# Nanobody contacts on a bacterial rhodanese-related sulfurtransferase

A helical aspartate, ringed by side chains from the nanobody's CDR2, stood out at this site on a bacterial rhodanese-related sulfurtransferase. All structures here, and all judgments of whether a swap helped, hurt or preserved binding, were computed rather than measured.

Target sequence: MMTTLTLSSDELVRRAKARIESLTAEDAVALLDDPGTRFVDLRDVRELQREGTVPGALHCPRGMLEFWVDPDSPYHKEAFDTGQRFVLFCALGHRSALATQQLVEMGFGPVCDIEGGFKAWREAGGAVDKKD

Starting nanobody: QVQLVESGGGMVQPGGSLRLSCAASGFTFSDYTMSWVRRAPGKGPEWVSDIIAKSGRMYYADSVKGRFTISRDNAKNTLYLQMNSLKPEDTALYYCVKLGTHTKSMGGSWGQGTQVTVSS

Folding the sequences together gives this model.
């Protein structure tokens, strides 16, 4: 028996995108040197190893995000306790849309994501930081 | 040589307005995204607003949305921040920042800042 879902992942992403602010990849690239902006890479560590990341991005695995941002969580990271705008991204903009919507619901901000994710970042000519 | 000179700060009562200006020289102003960032004592930079060079889109921190308006006059090489309905929590040193240059350290060229103080 195949599971019948009441909401598809595509519908969840579509709903999230309607409720969040997204930057175009071109605008995100223009903000790379902004001291008031922190990029957050939500991808798996192996994606970063293969493809690199946005220079200076904080790596926060998607599964830990809600706990890292919450100051009352034992997993809290002080990197999220700044007055910066947090720009979340994943590979294609789907995981980051869901994550951004969740942080907005939690009252965390300022937060937005990159439309089209790291793929769109590269296509817009964004700088990439790769480990040796 | 990039120069950014902020002006227009001062003391104002809650509910008041100020207009900050940033005179830019030493680069082709219209080619660069510009940002306003502020620092209260003992705090790191707090993002306020930016205006994207290519798209012209303007973005605002939630704490200032609806009260502050960023704009630029490319003919005068000047960036502006209109600040309305000012609150005590807006008290800070406000910096004009030129973006679009990547470095390994915190990027951007900064002005010296202009003080905004909101108190009775």
């Amino acid at each position: 028996m195949m599971t019948t879902l009441t909401l598809s992942s595509d519908e969840l992403v579509r709903r999230a995108k309607a409720r969040i602010e997204s930057l175009t990849a071109e605008d995100a690239v223009a903000l790379l040197d902004d001291p008031g902006t922190r990029f957050v890479d939500l991808r798996d560590v192996r994606e970063l190893q293969r493809e690199g990341t946005v220079p200076g991005a904080l790596h926060c695995p998607r599964g830990m995000l809600e706990f890292w941002v919450d100051p009352d969580s034992p997993y809290h990271k002080e990197a999220f306790d700044t007055g910066q705008r947090f720009v979340l991204f994943c590979a294609l903009g789907h995981r980051s849309a869901l994550a951004t919507q969740q942080l907005v619901e939690m009252g965390f901000g300022p937060v937005c994501d990159i439309e089209g994710g790291f793929k769109a970042w590269r296509e817009a000519g964004g700088a990439v930081d790769k480990k040796d | 040589q990039v120069q950014l000179v902020e002006s227009g700060g001062g003391m104002v009562q809650p509910g008041g307005s100020l207009r900050l200006s940033c005179a830019a020289s030493g680069f082709t102003f219209s080619d660069y995204t510009m940002s306003w960032v502020r620092r209260a004592p003992g705090k790191g930079p707090e993002w306020v607003s930016d205006i994207i060079a290519k798209s012209g889109r303007m973005y605002y921190a939630d704490s200032v949305k609806g009260r502050f308006t960023i704009s630029r006059d490319n003919a005068k090489n000047t960036l502006y921040l209109q600040m309305n309905s000012l609150k005590p929590e807006d008290t800070a040193l406000y910096y004009c920042v030129k973006l679009g240059t990547h470095t390994k350290s915190m990027g951007g060229s900064w002005g010296q800042g202009t003080q905004v103080t909101v108190s009775s």

Numbering is sequential along each chain, without an antibody scheme. The aspartate was target D27, on a helix that continued through L31 into a loop carrying D33, D34 and P35. Each design was made from, and compared with, the best one so far, called the incumbent.

## Around target L31, D34 and R85

The first design combined D to L at position 50 in CDR2 with T to Q at position 101 in CDR3. Binder D50 had rested against target L31 and formed a salt bridge with R85, close to the like-charged D34. Binder T101 had made a backbone hydrogen bond to target D33. Computed binding went down sharply, and no reliable pose emerged. Losing the salt bridge was a plausible cause, but neither swap was tested alone.

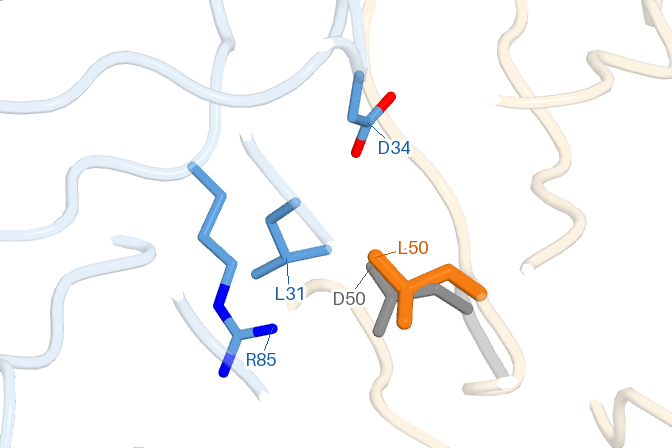
D to L at position 50 beside target L31, D34 and R85, with the old side chain gray, the new one orange and target residues blue. Here and below, any dashes link polar atoms that lie close in one sampled model; some don't hold up in repeat predictions, and the text doesn't count them.

Next came L to I at position 99 in CDR3, where leucine had leaned on target L31 and D34. This design ranked far higher and became the incumbent. The isoleucine lay against target D33 and D34. Since the two side chains match in size, branching nearer the backbone probably gave a better fit to the loop.

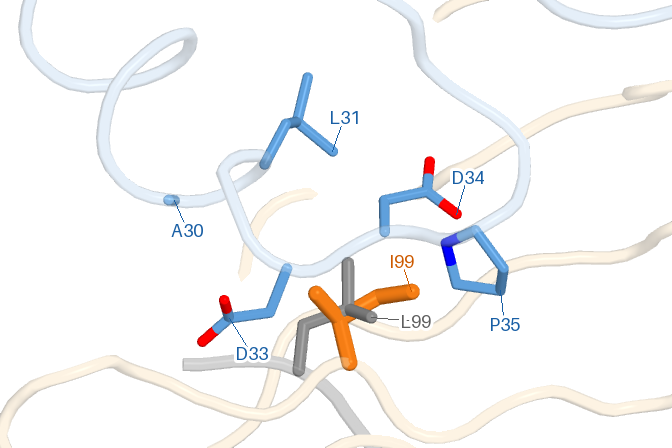
L to I at position 99, with target L31, D33 and D34.

D to L at position 50 was then paired with I to Y at position 52. The aspartate had bridged to target R85, while the isoleucine had covered target D27 and L31. The pair was predicted to be strongly deleterious, and the binder could not be placed with confidence. A lost charge pair, crowding by the ring, or both could have been responsible.

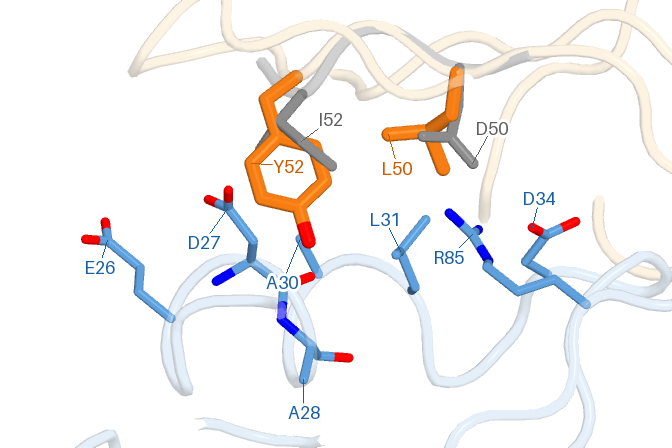
I to Y at position 52 and D to L at position 50, overlaid on the earlier pose near target D27, L31 and R85.

Another design swapped I to K at position 99, replacing the side chain that met target D33 and D34. It was predicted to bind much more weakly and gave no dependable pose. Lysine might seem a natural partner for aspartates, but compact nonpolar packing apparently mattered more than opposite charge.

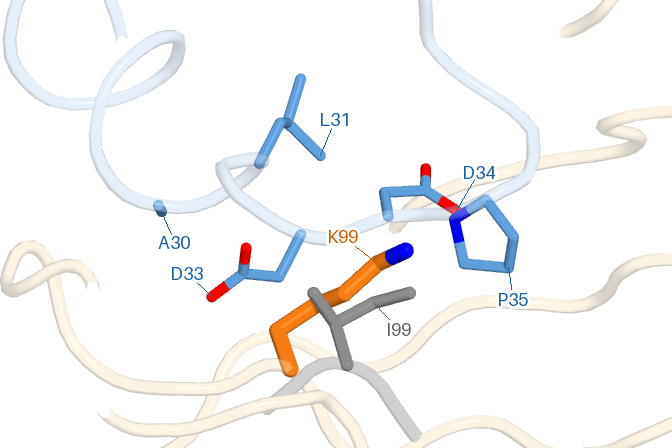
I to K at position 99, near target D33, D34 and P35.

I to R at position 99 put a different base in place of the same contacts with target D33 and D34. It ranked far lower, with its placement unresolved. Like lysine, arginine was probably too long and too costly to strip of water here.

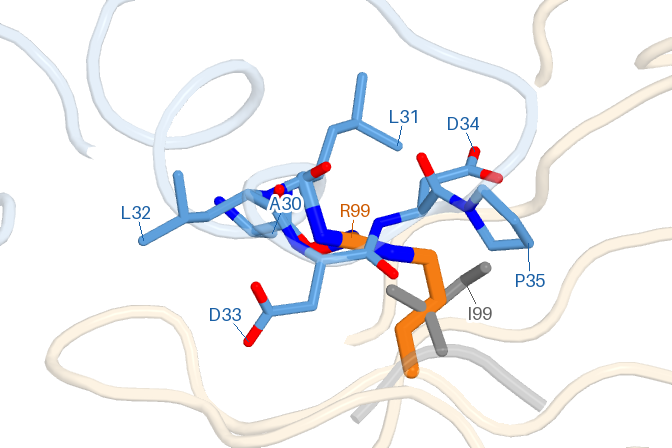
I to R at position 99, alongside target residues A30 through P35.

## The rim near target A30 and D33

Two CDR3 swaps came together: T to D at position 101 and M to K at position 106. The threonine had made its backbone hydrogen bond to target D33, and the methionine had no lasting target contact. Computed binding went up, and both swaps were carried forward. Binder D101 only grazed target D33, while binder K106 found no steady partner, so the contacts did not explain the gain.

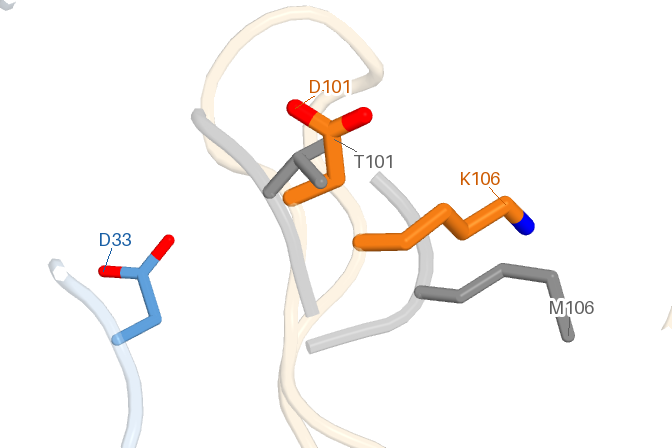
T to D at position 101 and M to K at position 106, with target D33.

In CDR1, T to S at position 33 trimmed a residue that had just brushed target A30 and L31. The design was predicted to bind much more tightly and took over as incumbent. Serine kept only a faint contact with target A30. Removing the methyl group may have let neighboring residues settle, though such sparse contacts offered no clear explanation.

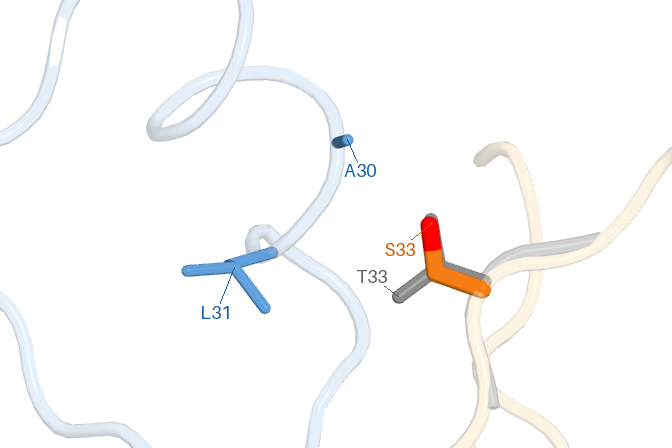
T to S at binder position 33, next to target A30 and L31.

## CDR2 over the target helix

R to Y at position 57 replaced an arginine that had hydrogen-bonded to target T24 and formed a salt bridge with D27. Computed binding fell steeply. Tyrosine scarcely reached either residue, suggesting that a neutral ring could not stand in for arginine's flexible, charged tip.

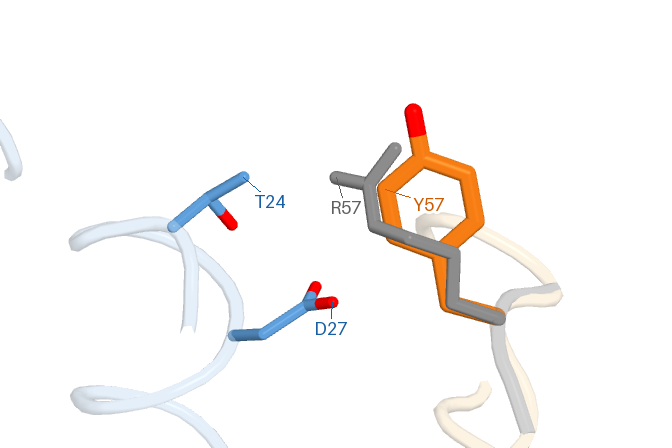
R to Y at position 57, with target T24 and D27.

I to D at position 52 put an acid where isoleucine had lain across target D27 and L31. The design ranked far below the incumbent and yielded no trustworthy pose. The swap likely sacrificed nonpolar contact while bringing like charges together.

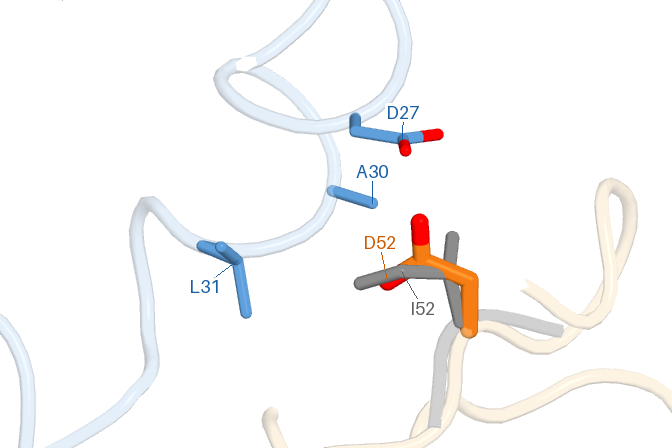
I to D at position 52, superimposed on the earlier pose beside target D27, A30 and L31.

I to S at position 52 offered the same target pair, D27 and L31, a small neutral side chain. Predicted binding was far weaker, and the pose was again uncertain. Repulsion could not explain both results, which pointed to the loss of isoleucine's hydrophobic bulk.

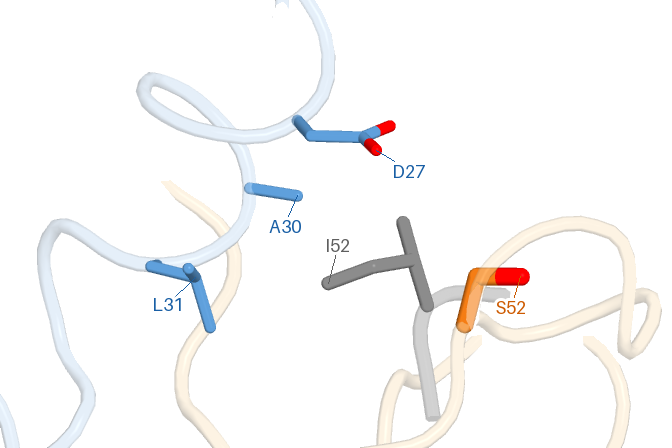
I to S at position 52, superimposed on the earlier pose beside target D27, A30 and L31.

## The CDR3 flank

K to G at position 106 removed a side chain that, in this incumbent, lightly touched target D33. The swap was predicted to be neutral, so the incumbent kept its lysine. Glycine made no persistent target contact. The lysine's charge therefore seemed dispensable, although the earlier gain could still have come from either adding binder D101 or removing M106.

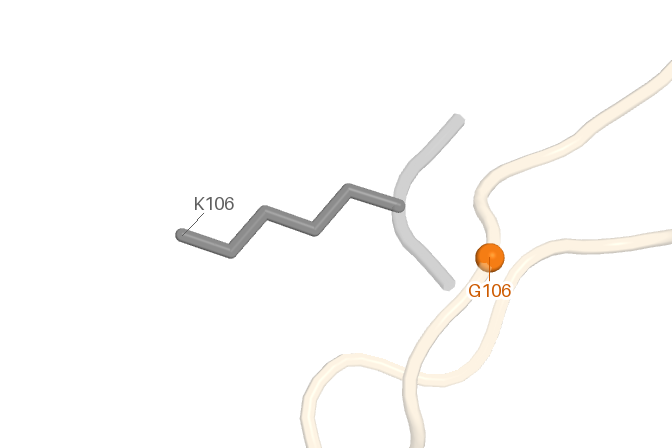
K to G at position 106, with the old binder laid onto the new pose and no target residue near enough to draw.

## Between the target strand and helix

One design joined Y to R at position 59 with G to Y at position 100. Binder Y59 had sat against target E21, L23 and D27 and hydrogen-bonded to D27, while the glycine had skimmed target A30 and D33. Together the swaps were predicted to be highly deleterious, leaving no convincing pose. Lost aromatic packing or added bulk in CDR3 might each have contributed.

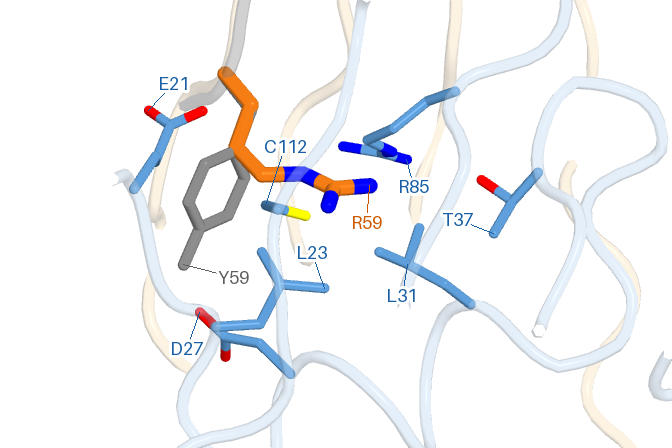
Y to R at position 59, overlaid on the earlier pose near target E21, L23 and D27.

Y to F at position 59 removed only the hydroxyl that had bonded to target D27. Computed binding dropped a long way. The ring still met target E21 and L23, but its contact with D27 was gone, as was the hydrogen bond from binder R57 to target T24. The hydroxyl probably helped organize the surrounding polar network.

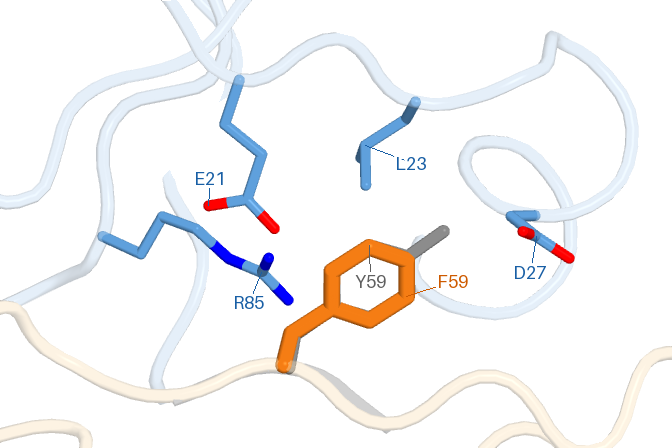
Y to F at position 59, with target E21, L23, D27 and R85.

## The target loop around P35

I to R at position 99 returned in the current incumbent, where isoleucine contacted target L31, D33 and D34. The design again ranked far lower and could not be positioned reliably. The intervening swaps had evidently made this spot no more hospitable to a long cation.

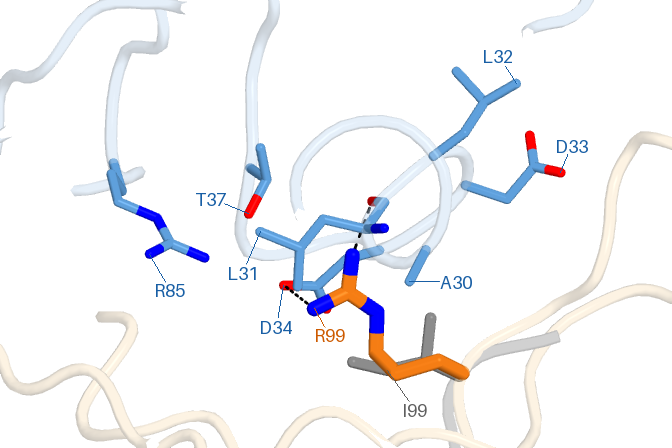
I to R at position 99, among target L31, D33, D34 and R85.

V to M at position 97 lengthened a side chain that had rested on target P35. This design was predicted to bind more weakly. Methionine still touched the proline, but binder W110 lost its contact with target P35, and binder W47 lost target G36. The extra length may have nudged the loop away from the framework.

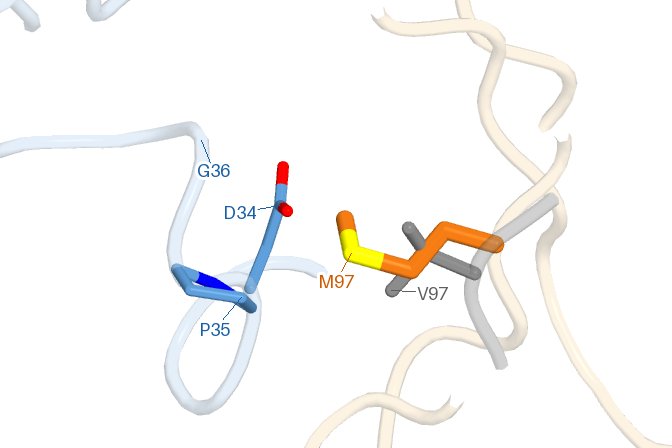
V to M at position 97, with target D34, P35 and G36.

## The edge at target T24

R to P at position 57 replaced the arginine bonded to target T24 and D27. Computed binding went far down. Proline made no sustained target contact, and the binder adopted a different pose. As with tyrosine, the missing polar bonds were the likely cause, perhaps compounded by proline's backbone constraint.

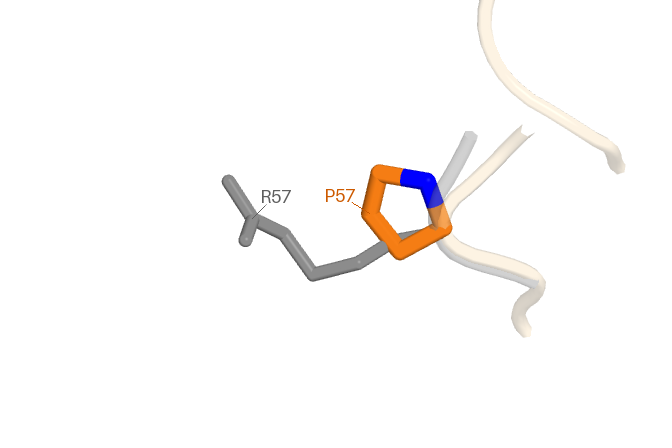
R to P at position 57, with the old binder laid onto the new pose and no target residue near enough to draw.

## The whole interface

The highest-ranked design carried T to S at position 33, L to I at position 99, T to D at position 101 and M to K at position 106. It ranked far above the start, with a confidently predicted interface.

Final nanobody: QVQLVESGGGMVQPGGSLRLSCAASGFTFSDYSMSWVRRAPGKGPEWVSDIIAKSGRMYYADSVKGRFTISRDNAKNTLYLQMNSLKPEDTALYYCVKIGDHTKSKGGSWGQGTQVTVSS

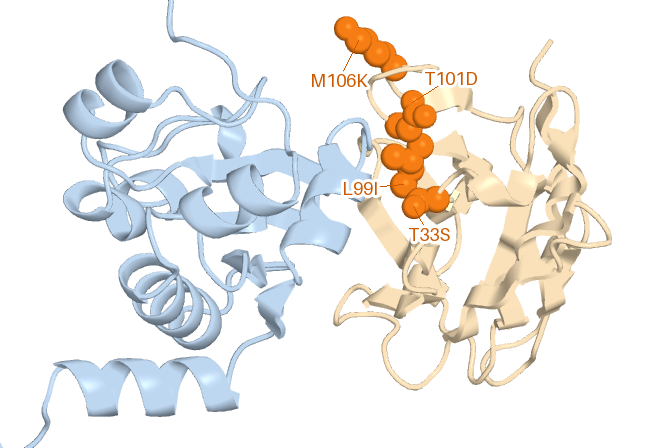
The final complex, with the target pale blue, the binder pale orange and side chains that differ from the start as orange spheres.

The predictions favored a polar network around target D27, supplied by binder S55, a positively charged R57 and Y59 with its hydroxyl intact. They also favored branched aliphatic side chains: binder I52 on the helix, I99 against target L31, D33 and D34, and V97 on P35. At binder position 33, serine was preferred to threonine, while position 106 accepted lysine or glycine.

Binder D50 paired with target R85, and framework W47 and W110 provided aromatic packing, though none was varied alone. The final model also showed binder K65 bridging to target E21, and binder H102 and G107 hydrogen-bonding to target D33.

The predictions disfavored long cations at binder position 99, small polar or acidic residues at 52, methionine at 97, and swaps at 57 or 59 that gave up bonds to target D27.